# Fitting a minibinder to a DUF2624 protein

This site mixes oily side chains with charged ones, so a binder must cover the former without stranding the latter away from water. The target is a DUF2624 domain-containing protein from Bacillaceae, and the binder is an 81-residue helical miniprotein. All structures and binding effects here are computed predictions, not experimental findings.

Target: MNIYHKIVNQKIKTITVDELLSYSSKYDISLTRPQAQKAIKYLKSKADTKIDIFDSEERKKLLKEIAKVTSPEVARQLNILFNEFTK

Starting binder: SNKVLRKMIAGVITLLSDFLAKGNLTKKELEEFEAMLKRMIKFFKRRKKKSTDPEERRILQDAIEKLEALLKEAQRRIRNA

Predicted starting complex, target first:
Amino acid sequence: MNIYHKIVNQKIKTITVDELLSYSSKYDISLTRPQAQKAIKYLKSKADTKIDIFDSEERKKLLKEIAKVTSPEVARQLNILFNEFTK
Amino acid sequence: SNKVLRKMIAGVITLLSDFLAKGNLTKKELEEFEAMLKRMIKFFKRRKKKSTDPEERRILQDAIEKLEALLKEAQRRIRNA
Repeated sequence: MNIYHKIVNQKIKTITVDELLSYSSKYDISLTRPQAQKAIKYLKSKADTKIDIFDSEERKKLLKEIAKVTSPEVARQLNILFNEFTK
Repeated sequence: SNKVLRKMIAGVITLLSDFLAKGNLTKKELEEFEAMLKRMIKFFKRRKKKSTDPEERRILQDAIEKLEALLKEAQRRIRNA
């Protein structure tokens, strides 16, 4: 459990806006550059928070916050990816 | 879709491979990484067993093999730590 936070935080530490936009295009997420900037800022602010994305309630809370900083559509698209991965 | 699943798995495996390759993990962290890999392999094996889609089964089998390779490398590092 604890190690996946380190893996994610290590990636967040180095990720750029251009890299996040590249991922969004690869995964068909409708993310604009301003939204990517806000998303990166939000993710860095949560780096020390122990969030379990496999817990339904914690995941829902995270997606709600992502919707606020980006859009409801981005959050919906991320939820689709998670569901596809965890089927 | 199977295209999305394939892309996500490739991205996750790349992320995990890059993380392990940095080589700055303590023995305790390597053991946590090993445990995480075992859980992921078990999860994908269960999903593959339930799947009736031949393409999905092939995608999952490839993922399992790649995760098992990462697992062997993590175990090797634990032994040498």

Each mutant is compared with the working design, the best so far. Swaps are always in the binder.

## Mutant 1

Q: Phe33, in binder helix 2, rests against target Ile3 and Ile7. Does F33W make the binder stick better?

A: No, predicted binding worsens. Trp reaches the same isoleucines, but its larger ring may fit them less comfortably.

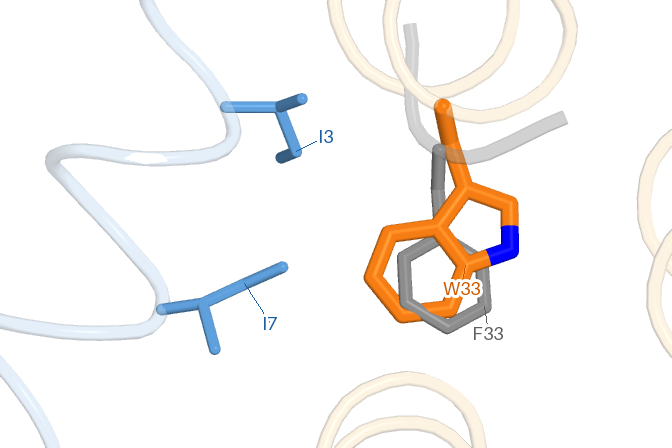
F33W beside target Ile3 and Ile7, with the old side chain gray, the new orange and target residues blue. Only one of the repeated predictions is pictured each time, with dashes for its possible hydrogen bonds; the discussion ignores those that don't recur across predictions.

## Mutant 2

Q: Met8 touches target Tyr27, Leu81 and Phe85; Leu15, target Ile7 and Lys11; Phe33, the isoleucines; and loop residue Leu25 grazes target Lys6. Is the binder improved by M8V, L15Y, L25E and F33W?

A: It appears not; modelled binding worsens. Val8 and Trp33 retain their partners, Tyr15 adds hydrogen bonds to the target backbone, and Glu25 loses touch. F33W hurts alone, so the others may be harmless.

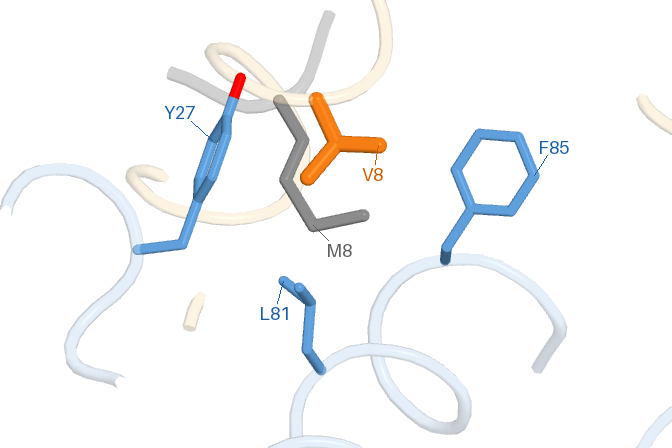
M8V with target Tyr27, Leu81 and Phe85.

## Mutant 3

Q: Phe19, in helix 1, covers target Ile3, Lys6, Ile7 and Gln10. Arg47, in helix 2, salt-bridges target Glu84 and hydrogen-bonds to nearby backbone. What is the predicted effect of F19M with R47T?

A: Negative. Met19 misses Gln10, short Thr47 holds nothing steadily, and the pose shifts. Either loss could be responsible.

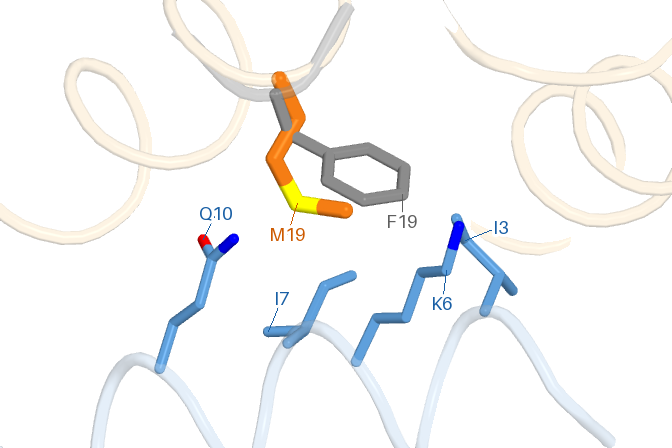
F19M with target Ile3, Lys6, Ile7 and Gln10, the old binder overlaid on the new pose.

## Mutant 4

Q: Ala10, in helix 1, has no steady target contact. Does A10D strengthen binding?

A: Yes, predicted binding improves, and this becomes the working design. Asp10 has no steady partner either, although binder Val4 now meets target Glu84. The contacts do not clearly explain the gain.

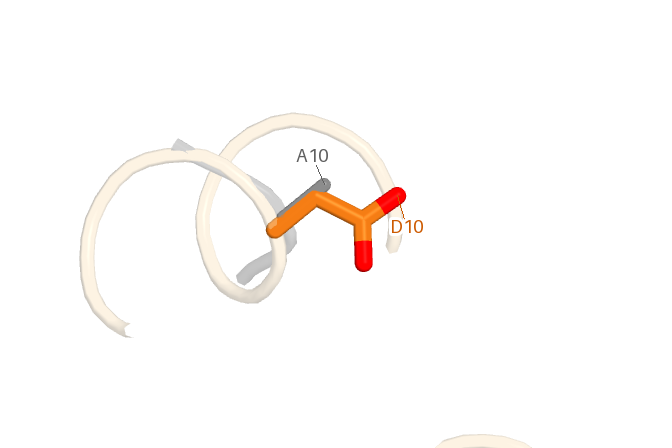
A10D, with no target residue near enough to draw.

## Mutant 5

Q: Phe44, in helix 2, lies against target Phe85. Is F44Q an improvement?

A: Apparently not; computed binding weakens. Gln loses that contact, and binder Arg47 loses its salt bridge to target Glu84. A polar amide probably cannot replace ring-on-ring packing.

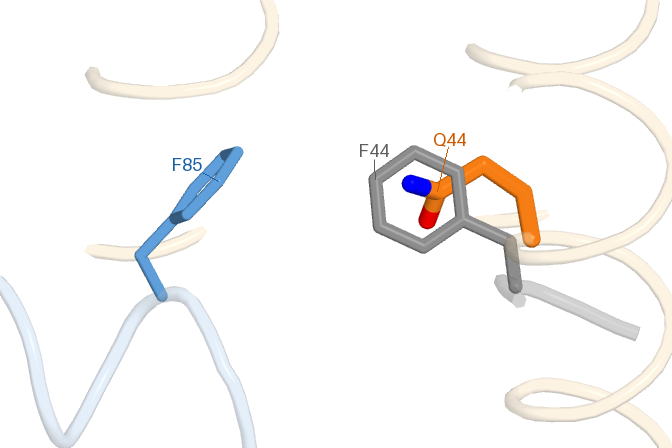
F44Q beside target Phe85.

## Mutant 6

Q: Val4, in helix 1, touches target Glu84, and Phe33 covers target Ile3 and Ile7. How do V4I and F33H affect predicted binding?

A: Negatively. Ile4 adds target Leu81, but His33 only brushes the isoleucines. The smaller, more polar ring is the likelier cause.

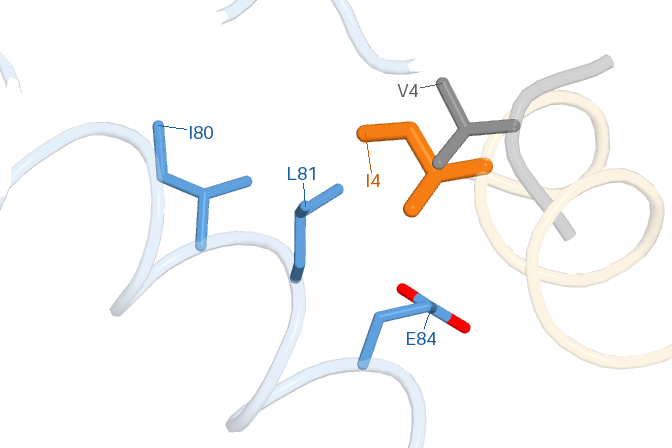
V4I with target Ile80, Leu81 and Glu84.

## Mutant 7

Q: Ile9 meets target Phe85; Leu15, target Ile7 and Lys11; Phe33, the isoleucines; and Arg39 skims target Met1. Do I9L, L15D, F33R and R39E tighten binding?

A: No, predicted binding is far worse, and the model cannot place the binder reliably. Charges at 15 and 33 plausibly spoil the oily interface, though neither is tested alone.

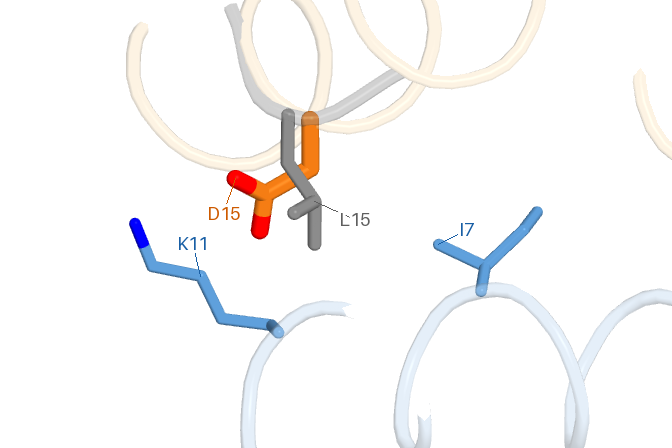
L15D with target Ile7 and Lys11, the mutant overlaid on the earlier pose.

## Mutant 8

Q: Leu5, in helix 1, leans on target Glu84. Is the binder improved by L5F?

A: It appears not; modelled binding declines. Phe only grazes target Glu84 and Phe85, and binder Arg47's salt bridge disappears. The rigid ring may disturb that pairing.

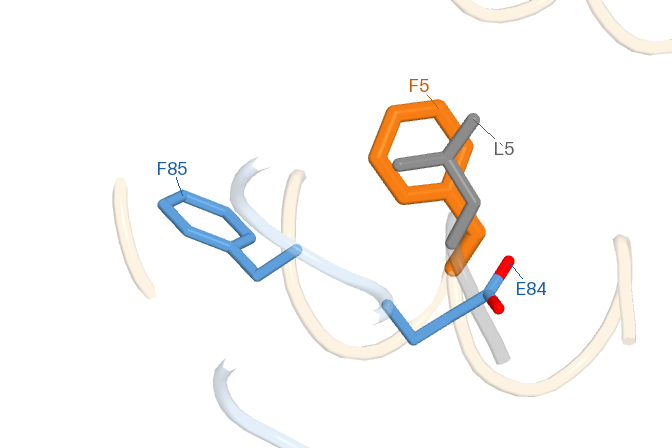
L5F beside target Glu84 and Phe85.

## Mutant 9

Q: Loop residue Asn24 has no lasting target contact. What is the predicted effect of N24E?

A: Neutral, so the working design stands. Glu also stays clear of the target, presumably leaving its charge in water.

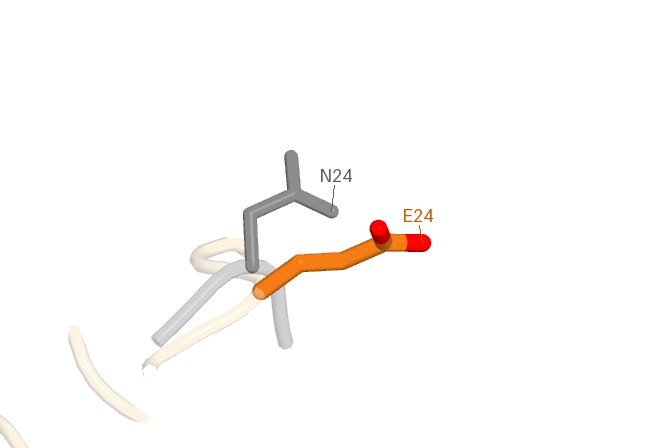
N24E, with no target residue within drawing range.

## Mutant 10

Q: Val4 sits against target Glu84. Does V4I alone help the binder stick?

A: No, predicted binding stays roughly level, and Val remains. Ile keeps the same partner, which points to F33H as the trouble in mutant 6.

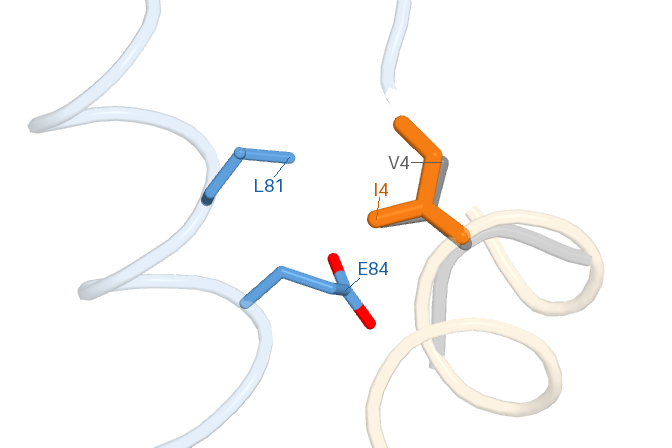
V4I with target Leu81 and Glu84.

## Mutant 11

Q: Phe33 contacts target Ile3 and Ile7. With Asp10 now present, is F33W an improvement?

A: Apparently not; computed binding is far worse. Trp again touches both isoleucines. Poor fit is plausible, but the contacts do not explain so large a drop.

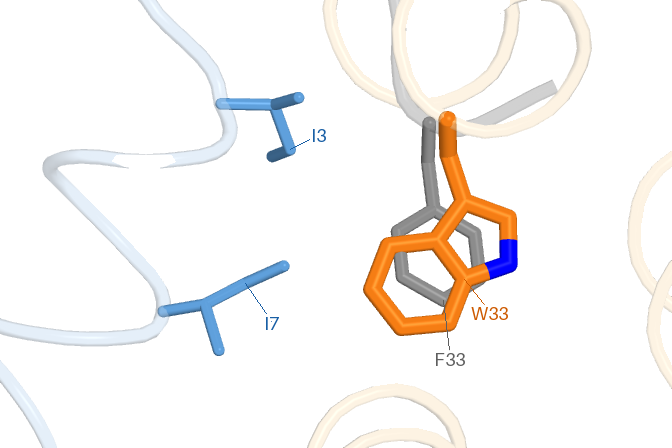
F33W against target Ile3 and Ile7.

## Mutant 12

Q: Val4 borders target Glu84. What does V4T do to predicted binding?

A: Very little, and the working design is unchanged. Similarly shaped Thr keeps the contact, suggesting this position tolerates a hydroxyl.

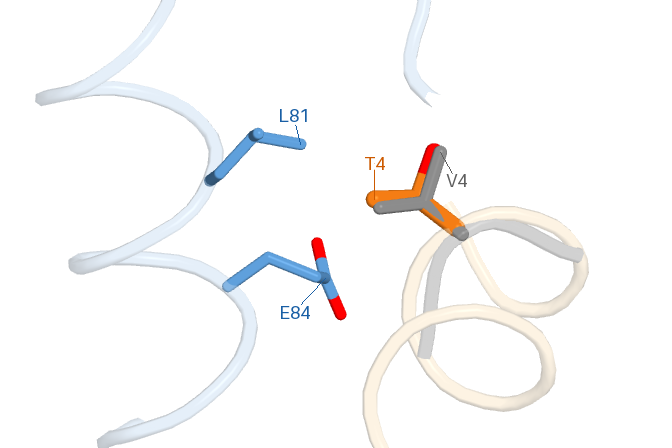
V4T with target Leu81 and Glu84.

## Mutant 13

Q: Val4 touches target Glu84, Gly11 in helix 1 barely reaches target Tyr27, and Gly23 and Lys50 lack steady partners. Do V4T, G11I, G23T and K50R strengthen binding?

A: Yes, predicted binding improves, and all four enter the working design. Ile11 packs against target Tyr27 and Leu81, and binder Asp10 now salt-bridges target Lys26. Thr4 keeps its contact, while Thr23 and Arg50 only brush the target. Ile may fill a gap and steady the helix, but its contribution is not isolated.

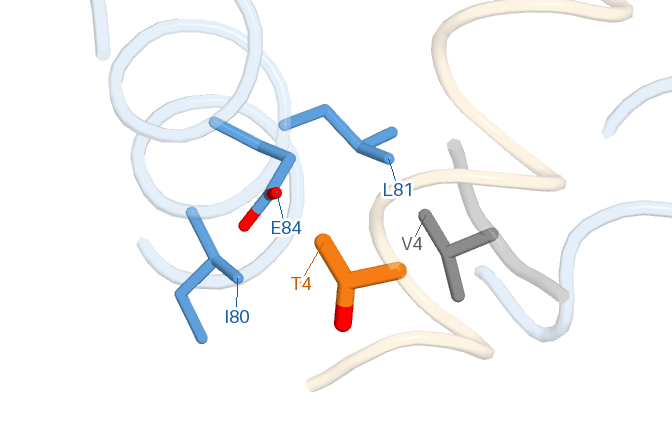
V4T with target Ile80, Leu81 and Glu84.

## Mutant 14

Q: Met8 now touches target Glu84 and Phe85, and Glu32, in helix 2, meets target Ile3. Is the binder improved by M8A and E32Q?

A: It appears so; modelled binding is far better, and the working design takes both. Ala8 contacts target Leu81 and Phe85, binder Thr4 gains target Ile80 and Leu81, and Gln32 stays on Ile3. Less bulk may let helix 1 settle closer, or a neutral amide may suit Ile3 better; the effects cannot be separated.

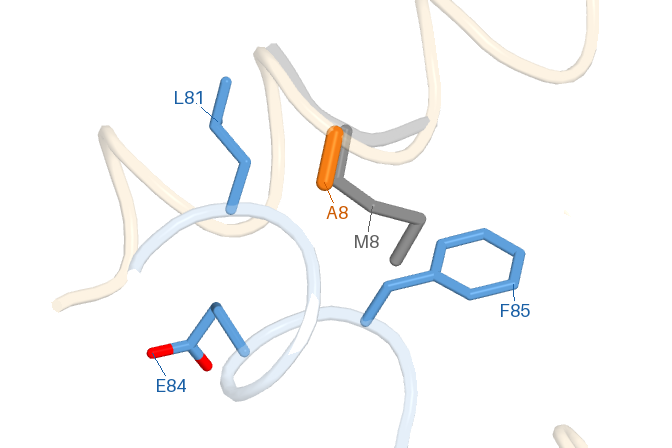
M8A with target Leu81, Glu84 and Phe85.

## Mutant 15

Q: Phe19 spans target Ile3, Lys6, Ile7 and Gln10, while Glu29, in helix 2, salt-bridges target Lys6. What is the predicted effect of F19M with E29R?

A: Strongly negative. Met19 trades Ile3 and Lys6 for target Lys11, and Arg29 loses the bridge and lies near target Lys13. Lost packing and charge repulsion may both contribute.

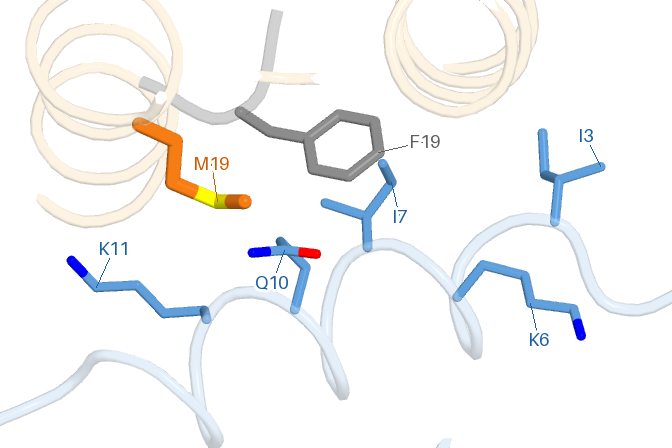
F19M with target Ile3, Lys6, Ile7, Gln10 and Lys11.

## Mutant 16

Q: Phe33 covers target Ile3 and Ile7, and Arg50 hydrogen-bonds to the backbone of target Lys87. Do F33W and R50E make the binder stick better?

A: No, predicted binding is far worse. Trp33 loses Ile3, binder Leu16 loses Ile7, and Glu50 cannot donate Arg's hydrogen bond. Given the earlier results, F33W could account for much of this.

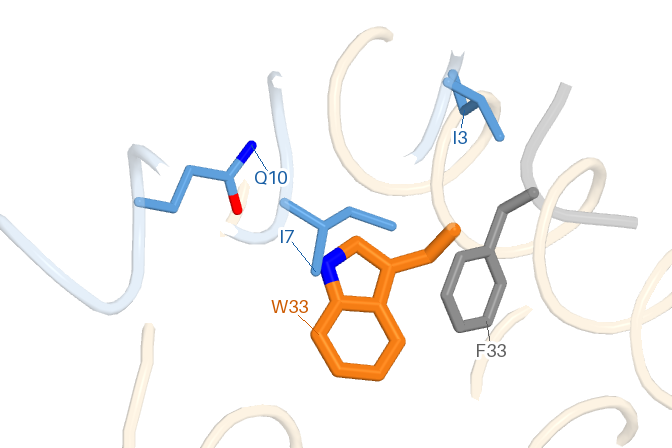
F33W with target Ile3, Ile7 and Gln10.

## What this target wants

The best design is mutant 14, carrying V4T, M8A, A10D, G11I, G23T, E32Q and K50R. Its modelled interface is confident, and it is predicted to bind far better than the starting binder.

Final binder: SNKTLRKAIDIVITLLSDFLAKTNLTKKELEQFEAMLKRMIKFFKRRKKRSTDPEERRILQDAIEKLEALLKEAQRRIRNA

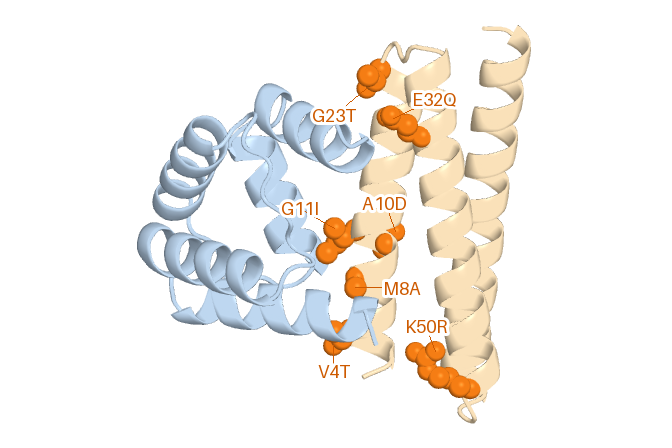
The final complex, with the target pale blue, the binder pale orange and changed side chains as orange spheres.

The predictions favor nonpolar cover for two target patches. Binder Leu15, Leu16, Phe19, Phe33 and Met36 gather around target Ile3 and Ile7, while binder Ala8, Ile9, Val12 and Phe44 surround target Phe85. Phe is preferred to Trp at 33 and to Gln at 44. Small Ala8 and hydrophobic Ile11 look useful, though each arrived with other swaps.

Around these patches, the models favor complementary charges: binder Asp10, Asp18 and Glu29 with target Lys26, Lys11 and Lys6, respectively, and binder Arg47 with target Glu84. Binder positions 4 and 24 tolerate modest changes.

The predictions argue against Trp33, Phe5 and polar replacements in the oily patches and, less certainly, against Met19 or disrupting the salt bridges at 29 and 47.